A binder for this site on the glycerol-3-phosphate responsive antiterminator from Eubacteriales faces two chemical demands. It must cover a broad, largely aliphatic surface, and it must satisfy the backbone amides and carbonyls of the exposed strands that run through it. Lysines and a histidine line the margins. All structures and binding outcomes described here are predicted by computation, not measured.

Target sequence: MLKTAVESKAGVIFLLQADIFNLQQRVDTVVRAKKSVLIHLDFVDGLGRDNRAIDYIKEVIRPQGIISTRSSQIKYAREIGLFGIQRFFLLDSLSYETTVKTAHAAQPDMIEIMPGLMPGMIRRITAQLSVHVIAGGLVETKQEVMEILAAGALAVSTGKSELWEL

Starting minibinder, 87 residues: MSKLKITENNEFMALMAALAELMEKYPDLEEVAREFERITGGKIEKSTDEGDRFEPHVRRNGKRYRFVYFKVRNPNRKKRYVYLLAA

A model of the two together, with the target as the first chain:
């Protein structure tokens, strides 16, 4: 899957599965292919959750940025120069209000919302927040991608490799 | 728009987002290219603009980038975007 992503037209790769043993190799593979890579901190097995883990990511692993659900991780990562994408799960109206408040507090470079095919919610978020929105999760067809983009998302993240060649 | 702070870590995302914003704001690609260079230092060198796709090539500081945008209709405006991948 990583080899397929690296060989695709995509310029940015989200690493959503790694561990402390293989993380460096996976990041190096993407960087050697001259692409940007962001690491989802929640999905690196064996990685701590404190700022020392983020220091390690910045100084040793050297991705372009990170993805995290946690505001403290986004704030610190951005403070030390990593690109920060904050991920939110939009399940109901309460999570929407929390999302807007949390994004204001964390000041991410961009946000990613899950699930991705929610045109109404995308329109609401882009009307209220100036930060760019990435829609992710369970996006399987070109028509779905086009609906998401028409609603106002900047980009779509997907694990479906057929979409990487659209 | 004032000049953007572009770093090693944000360059792809900053260029991609800036170009998308300018294409939404200006109807003419010559205006987009002038403003893009002024704001980012990036030059649009070559592009494919066919059907529902726009695929510009951008050079900045010796680095070359290829973006893939889809043309979509949004009420009151047109928007173009790039795919991001998750592995």
């Amino acid at each position: 899957m990583l080899k397929t992503a690296v060989e695709s037209k995509a310029g940015v790769i989200f690493l959503l599965q790694a561990d402390i043993f293989n993380l460096q190799q996976r990041v190096d593979t993407v960087v050697r292919a001259k692409k940007s890579v962001l690491i989802h901190l929640d999905f690196v097995d064996g990685l701590g959750r404190d700022n020392r883990a983020i220091d390690y990511i910045k100084e040793v692993i050297r991705p372009q940025g990170i993805i995290s659900t946690r505001s403290s991780q986004i704030k610190y990562a951005r403070e030390i120069g990593l690109f920060g994408i904050q991920r939110f799960f939009l399940l109901d109206s309460l999570s929407y209000e929390t999302t807007v408040k949390t994004a204001h507090a964390a000041q991410p470079d961009m946000i990613e919302i899950m699930p991705g095919l929610m045109p109404g919610m995308i329109r609401r978020i882009t009307a209220q927040l100036s930060v760019h929105v990435i829609a992710g999760g369970l996006v399987e067809t070109k028509q779905e991608v086009m609906e998401i983009l028409a609603a106002g998302a900047l980009a779509v993240s997907t694990g479906k490799s057929e979409l990487w060649e659209l | 728009m004032s000049k953007l702070k572009i770093t090693e870590n944000n360059e792809f995302m900053a260029l991609m987002a800036a170009l998308a914003e300018l294409m939404e704001k200006y109807p003419d690609l010559e205006e987009v290219a002038r403003e893009f260079e002024r704001i980012t230092g990036g030059k649009i060198e070559k592009s494919t603009d066919e059907g529902d796709r726009f695929e510009p090539h951008v050079r900045r500081n010796g680095k070359r980038y290829r973006f893939v945008y889809f043309k979509v209709r949004n009420p009151n405006r047109k928007k173009r975007y790039v795919y991001l991948l998750a592995a």

The binder uses its first helix and a sheet, with strand 4 hydrogen-bonded to the target's strands. Each variant is built on the current lead, initially the starting design, and compared with it. Substitutions always refer to the binder.

## Variant 1: A17E+F70Y

A17, in helix 1, rests against target H132, while F70, in strand 3, covers target M146, L149 and L166. In predicted binding, the current lead has a large advantage over A17E+F70Y. The variant yields no reliable pose. Either a carboxylate in place of a methyl group or a hydroxyl on a nonpolar patch could be costly, but the two cannot be separated.

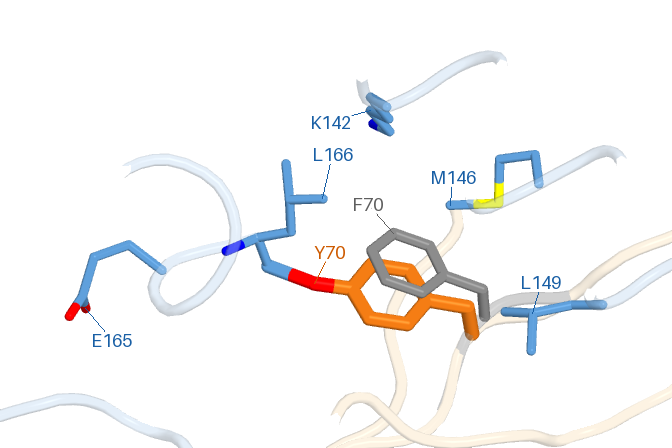
F70Y near target M146, L149 and L166, with the old side chain gray, the new one orange and target residues blue. Here and below, any dashes link polar atoms that lie close in one sampled model; some don't hold up in repeat predictions, and the text doesn't count them.

## Variant 2: F70V

Here only the ring over target M146, L149 and L166 is replaced. Predicted affinity for F70V is severely compromised. Valine reaches M146 alone, and several strand 4 contacts rearrange. The patch probably needs a side chain that is large as well as nonpolar.

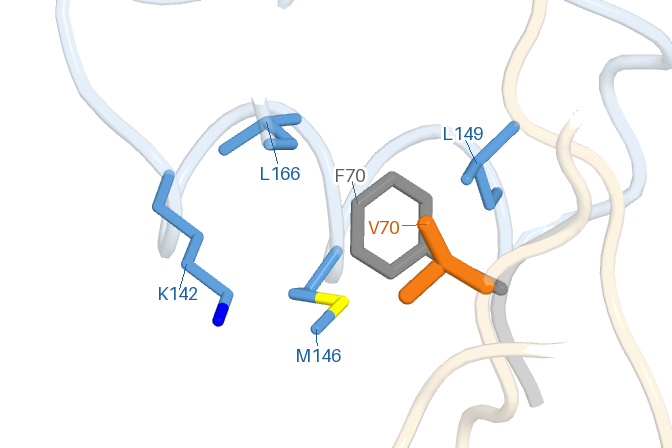
F70V with target K142, M146, L149 and L166.

## Variant 3: E21R

E21, in helix 1, lies against target H132 and hydrogen-bonds to it. Owing to E21R, the modelled complex weakens. Arginine keeps the packing but not the hydrogen bond, and binder A86 loses contact with target F14. A long, positively charged side chain may be a poor neighbor for this histidine, so the missing bond need not be the cause.

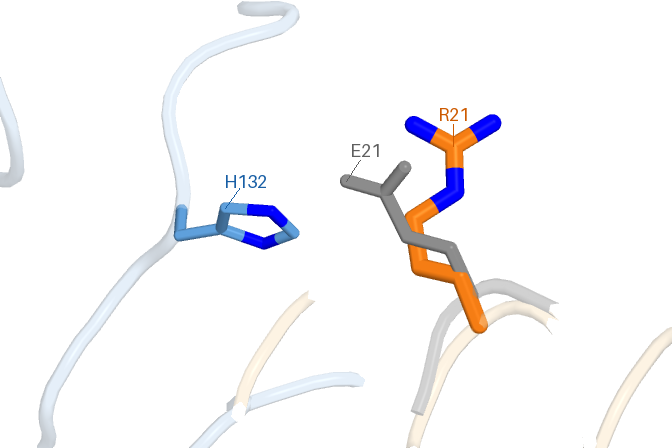
E21R beside target H132.

## Variant 4: V82G

V82, in strand 4, only grazes target L154, A155 and V156. V82G is expected to strengthen the complex, and it becomes the current lead.

Glycine itself makes little contact, but binder R80 now hydrogen-bonds to the backbone of target L149 and G152. Binder Y81, Y83 and L84 give up contacts with target L149, V145 and V12, respectively, and the strand's backbone pairing shifts by about one residue. Glycine's flexibility plausibly lets the strand settle into a better position.

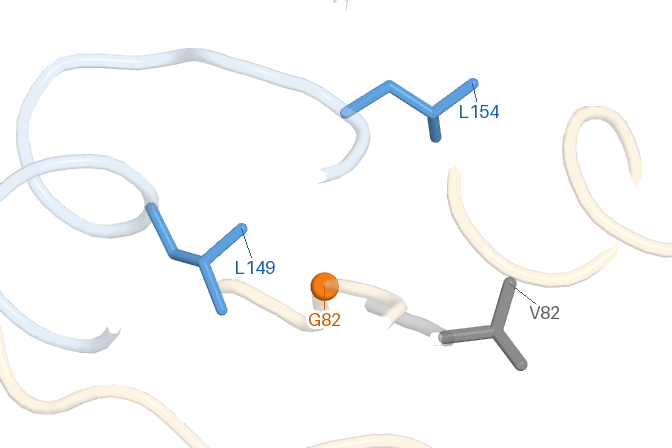
V82G near target L149 and L154, with the old binder laid onto the new pose.

## Variant 5: N9Q+D52Y

N9, in helix 1, touches target Q64 and hydrogen-bonds to the backbone of target G81. The loop residue D52 forms a salt bridge with target K142. Predicted binding favors the current lead over N9Q+D52Y by a wide margin.

Q9 bonds instead to target K58 and the P63 backbone, and Y52 lies on target K142 and M146 with no charge to pair. The pose shifts, breaking the links from binder E21 to target H132 and from binder E55 to target K9. The lost salt bridges and the displacement are both plausible causes, and neither substitution can be singled out.

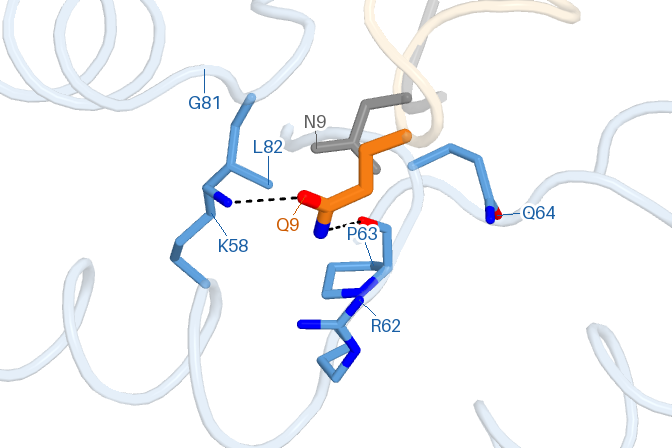
N9Q with target K58, P63, Q64 and G81.

## Variant 6: R80Q+L84S

Both positions lie in strand 4. R80 hydrogen-bonds to the backbone of target L149, G152 and A153, while L84 sits among target V145, V156, T158, L163 and W164. Affinity for R80Q+L84S is predicted to fall. Q80 holds no lasting contact, and S84 only skims the target. A polar anchor and a hydrophobic one disappear together, and either loss could account for the result.

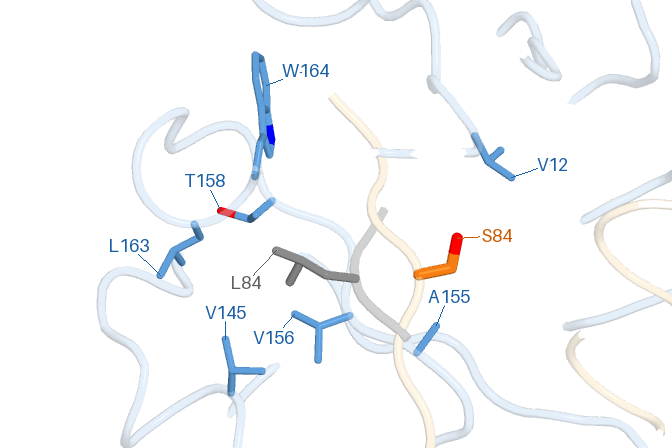
L84S with target V145, V156, T158, L163 and W164.

## Variant 7: E55R+A86V

E55, in strand 2, forms a salt bridge with target K9. A86, in strand 4, pairs with the backbone of target V12 and F14 and touches target W164. With E55R+A86V, the modelled complex holds about as well as before, and the lead is retained.

R55 brings a like charge near K9 but bonds to the backbone of target L166, while V86 makes only glancing contacts. The new bond may offset the losses, or the original contacts may contribute little.

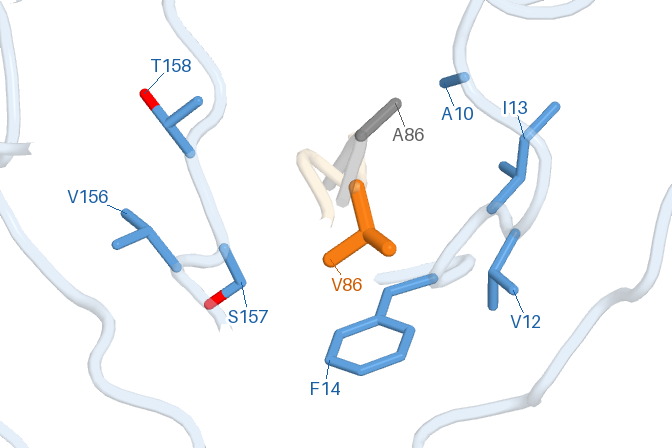
A86V with target V12, F14 and T158.

## Variant 8: E21F+R80G

E21 bonds to target H132, and R80 to the backbone of target L149, G152 and A153. E21F+R80G is expected to weaken the complex greatly. F21 scarcely reaches the histidine, G80 has no persistent contact, and helix 1 rearranges its contacts, with binder M13 leaving target M110. Both variants lacking R80 fare worse, which suggests that the arginine matters, although each carries a second substitution.

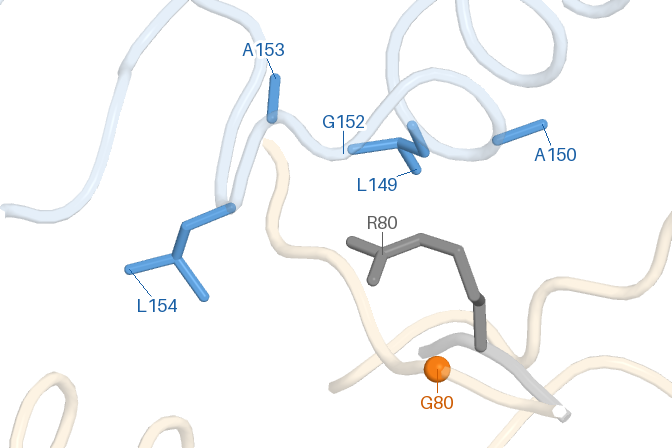
R80G with target L149, A150, G152 and A153.

## Variant 9: R66Q

R66, in strand 3, lies against target K9 despite their like charges. R66Q and the current lead are roughly tied in predicted binding, so the lead stands. Glutamine makes no sustained contact. Relief of repulsion may balance the lost packing, or both may be minor.

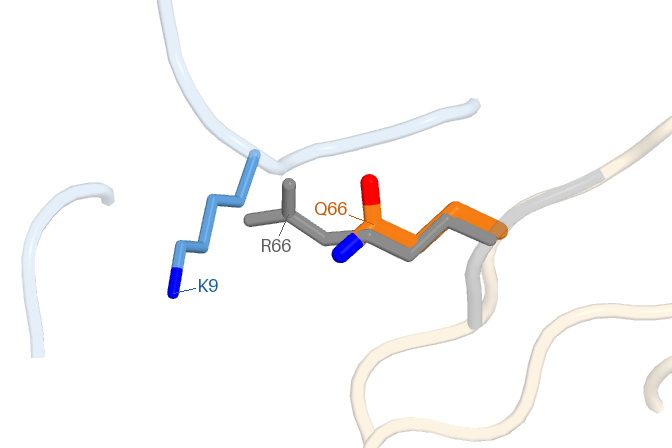
R66Q near target K9.

## Variant 10: V68R

V68, also in strand 3, touches target K9. Predicted affinity for V68R is improved, and the substitution is carried forward with V82G.

Arginine still packs against K9 and extends to hydrogen-bond with the backbone of L166, the last residue of the target chain shown. That bond probably outweighs the repulsion between the positive charges. Helix 1 also adjusts, with binder T7 replacing binder N9 at the target G81 backbone, so the gain may not be purely local.

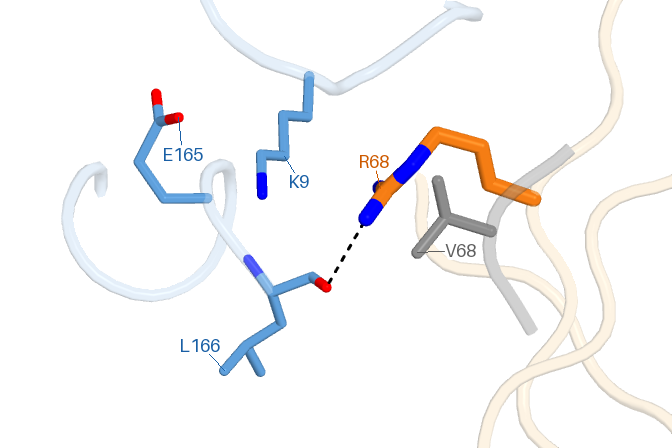
V68R with target K9, E165 and L166.

## Variant 11: K79E

K79, in strand 4, makes only marginal contact with target L149 and G152 to L154. After K79E, the computed complex is about as strong as before, and the substitution is not kept. Glutamate finds no steady partner. Elsewhere, binder N74 releases target A150 and binder L85 gains target I134. Tolerance of a charge reversal suggests that position 79 is peripheral.

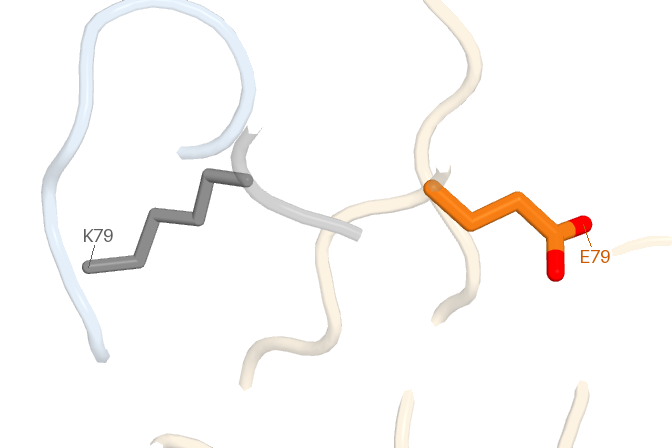
K79E, with the old binder laid onto the new pose and no target residue close enough to be drawn.

## Variant 12: E21H

The glutamate bonded to target H132 is replaced by histidine. E21H is expected to leave binding essentially unchanged, and the lead stays. H21 packs against H132 without a hydrogen bond, so that bond appears dispensable in this lead. The earlier penalty for arginine may reflect its charge or length, though it arose in a different background.

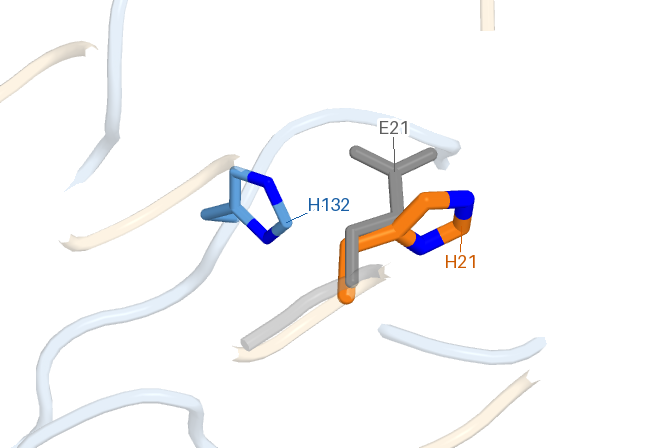
E21H beside target H132.

## Variant 13: E21L+L85V

E21 contacts target H132. L85, in strand 4, touches target V12, F14 and A155 to S157 and pairs with the backbone of target V156 and T158. Predicted binding is about level between E21L+L85V and the current lead, which is retained.

L21 hardly meets the histidine. V85 preserves the backbone pairing and the contacts with V12, F14 and S157. Valine suits a strand and probably keeps what matters most here.

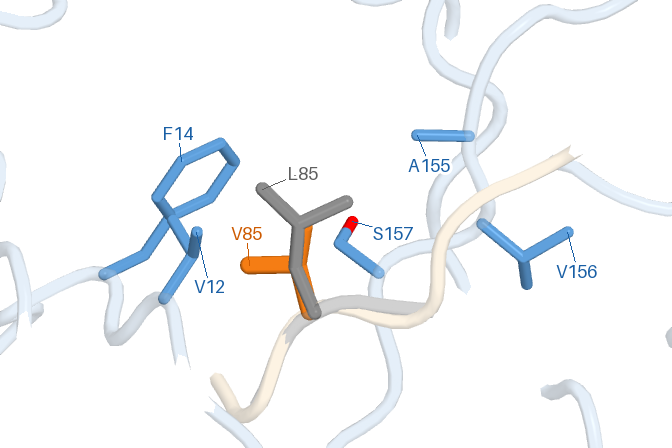
L85V with target V12, F14, A155, V156 and S157.

## Variant 14: F12E

F12, in helix 1, lies on target V12 and S36. Predicted affinity for F12E is essentially unaltered, and the lead stands. Glutamate hydrogen-bonds to target S36, including its backbone, while binder Y83 and L85 gain packing and binder M13 and N74 lose some. Polar bonding seems able to substitute for the aromatic contact.

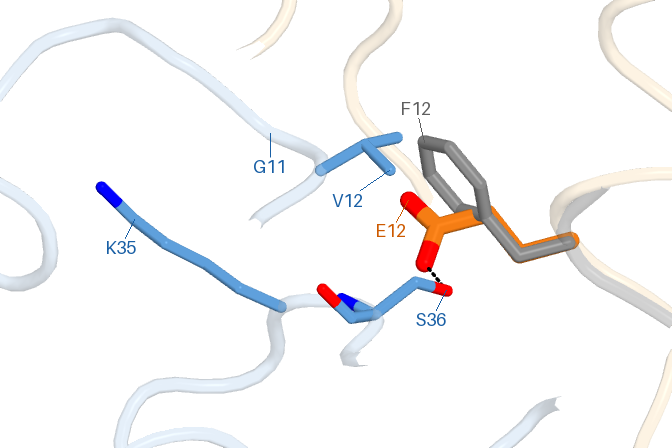
F12E with target G11, V12, K35 and S36.

## Variant 15: F12H

The same phenylalanine over target V12 and S36 becomes histidine. With F12H, the modelled complex stays about as stable, so the lead again remains. H12 both touches and hydrogen-bonds to S36, and the changes elsewhere resemble those of F12E. This position evidently need not be hydrophobic.

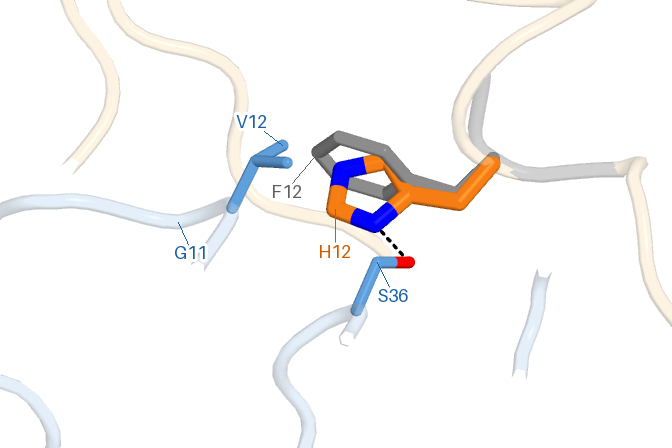
F12H with target G11, V12 and S36.

## Variant 16: M13E+E21T

M13, in helix 1, nestles among target V12, L38, F83 and M110, and E21 bonds to target H132. M13E+E21T is expected to weaken the complex severely. No dependable pose emerges. Since position 21 accepts some neutral replacements, a charge forced into the hydrophobic pocket is the likelier cause, although M13E is not tested alone.

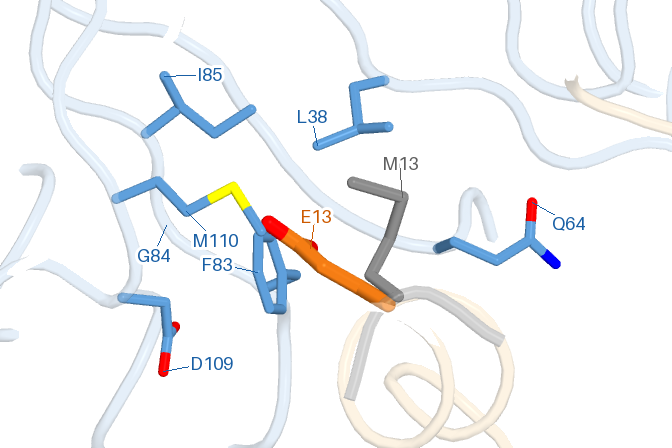
M13E near target L38, F83 and M110, with the variant laid onto the earlier design's pose.

## Variant 17: F12R+N74D

F12 rests on target V12 and S36, while N74, in strand 3, touches target A150 and bonds to its backbone. In predicted binding, F12R+N74D has the advantage and becomes the current lead.

R12 hydrogen-bonds to target S36 and to the backbone of target G11 and K34, whereas D74 only brushes A150. Binder N9 returns to target G81 as binder T7 leaves it, and binder A17 and D52 gain packing on target H132 and M146, respectively. Arginine's reach to backbone groups that glutamate and histidine miss is an attractive explanation, but N74D may contribute.

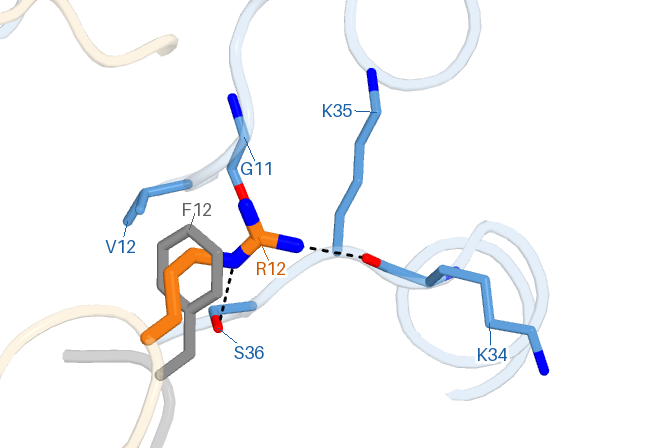
F12R with target G11, V12, K34, K35 and S36.

## The resulting design and the site's preferences

The best design overall carries F12R+V68R+N74D+V82G. It is predicted to bind far better than the starting design, with a confidently modelled interface.

Final sequence: MSKLKITENNERMALMAALAELMEKYPDLEEVAREFERITGGKIEKSTDEGDRFEPHVRRNGKRYRFRYFKVRDPNRKKRYGYLLAA

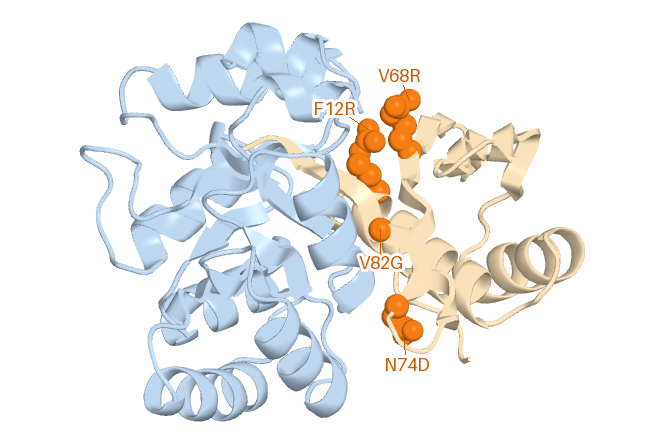
The whole final complex, with the target pale blue, the binder pale orange and side chains that differ from the start as orange spheres.

The predictions favor a binder whose strand 4 pairs with the target backbone through Y83, L85, A86 and A87, with glycine rather than valine at position 82. Around it, they favor nonpolar anchors: F70 over target M146, L149 and L166, L84 against target L163 and W164, and M13 in the pocket by target L38 and F83. F70 has the most direct support, since the other two change only in paired substitutions.

At the margins, the models favor long hydrogen-bond donors that reach the target backbone: R68 at target L166, probably R80 near target G152, and possibly R12 at target G11 and K34. Binder positions 66 and 79 tolerate the changes tried, 85 appears to accept valine, and 21 accepts histidine and apparently leucine. The predictions argue against shrinking F70 or placing arginine at position 21. More tentatively, they disfavor polar or charged groups at the nonpolar anchors or A17, removing R80, and disturbing the N9 and D52 contacts together.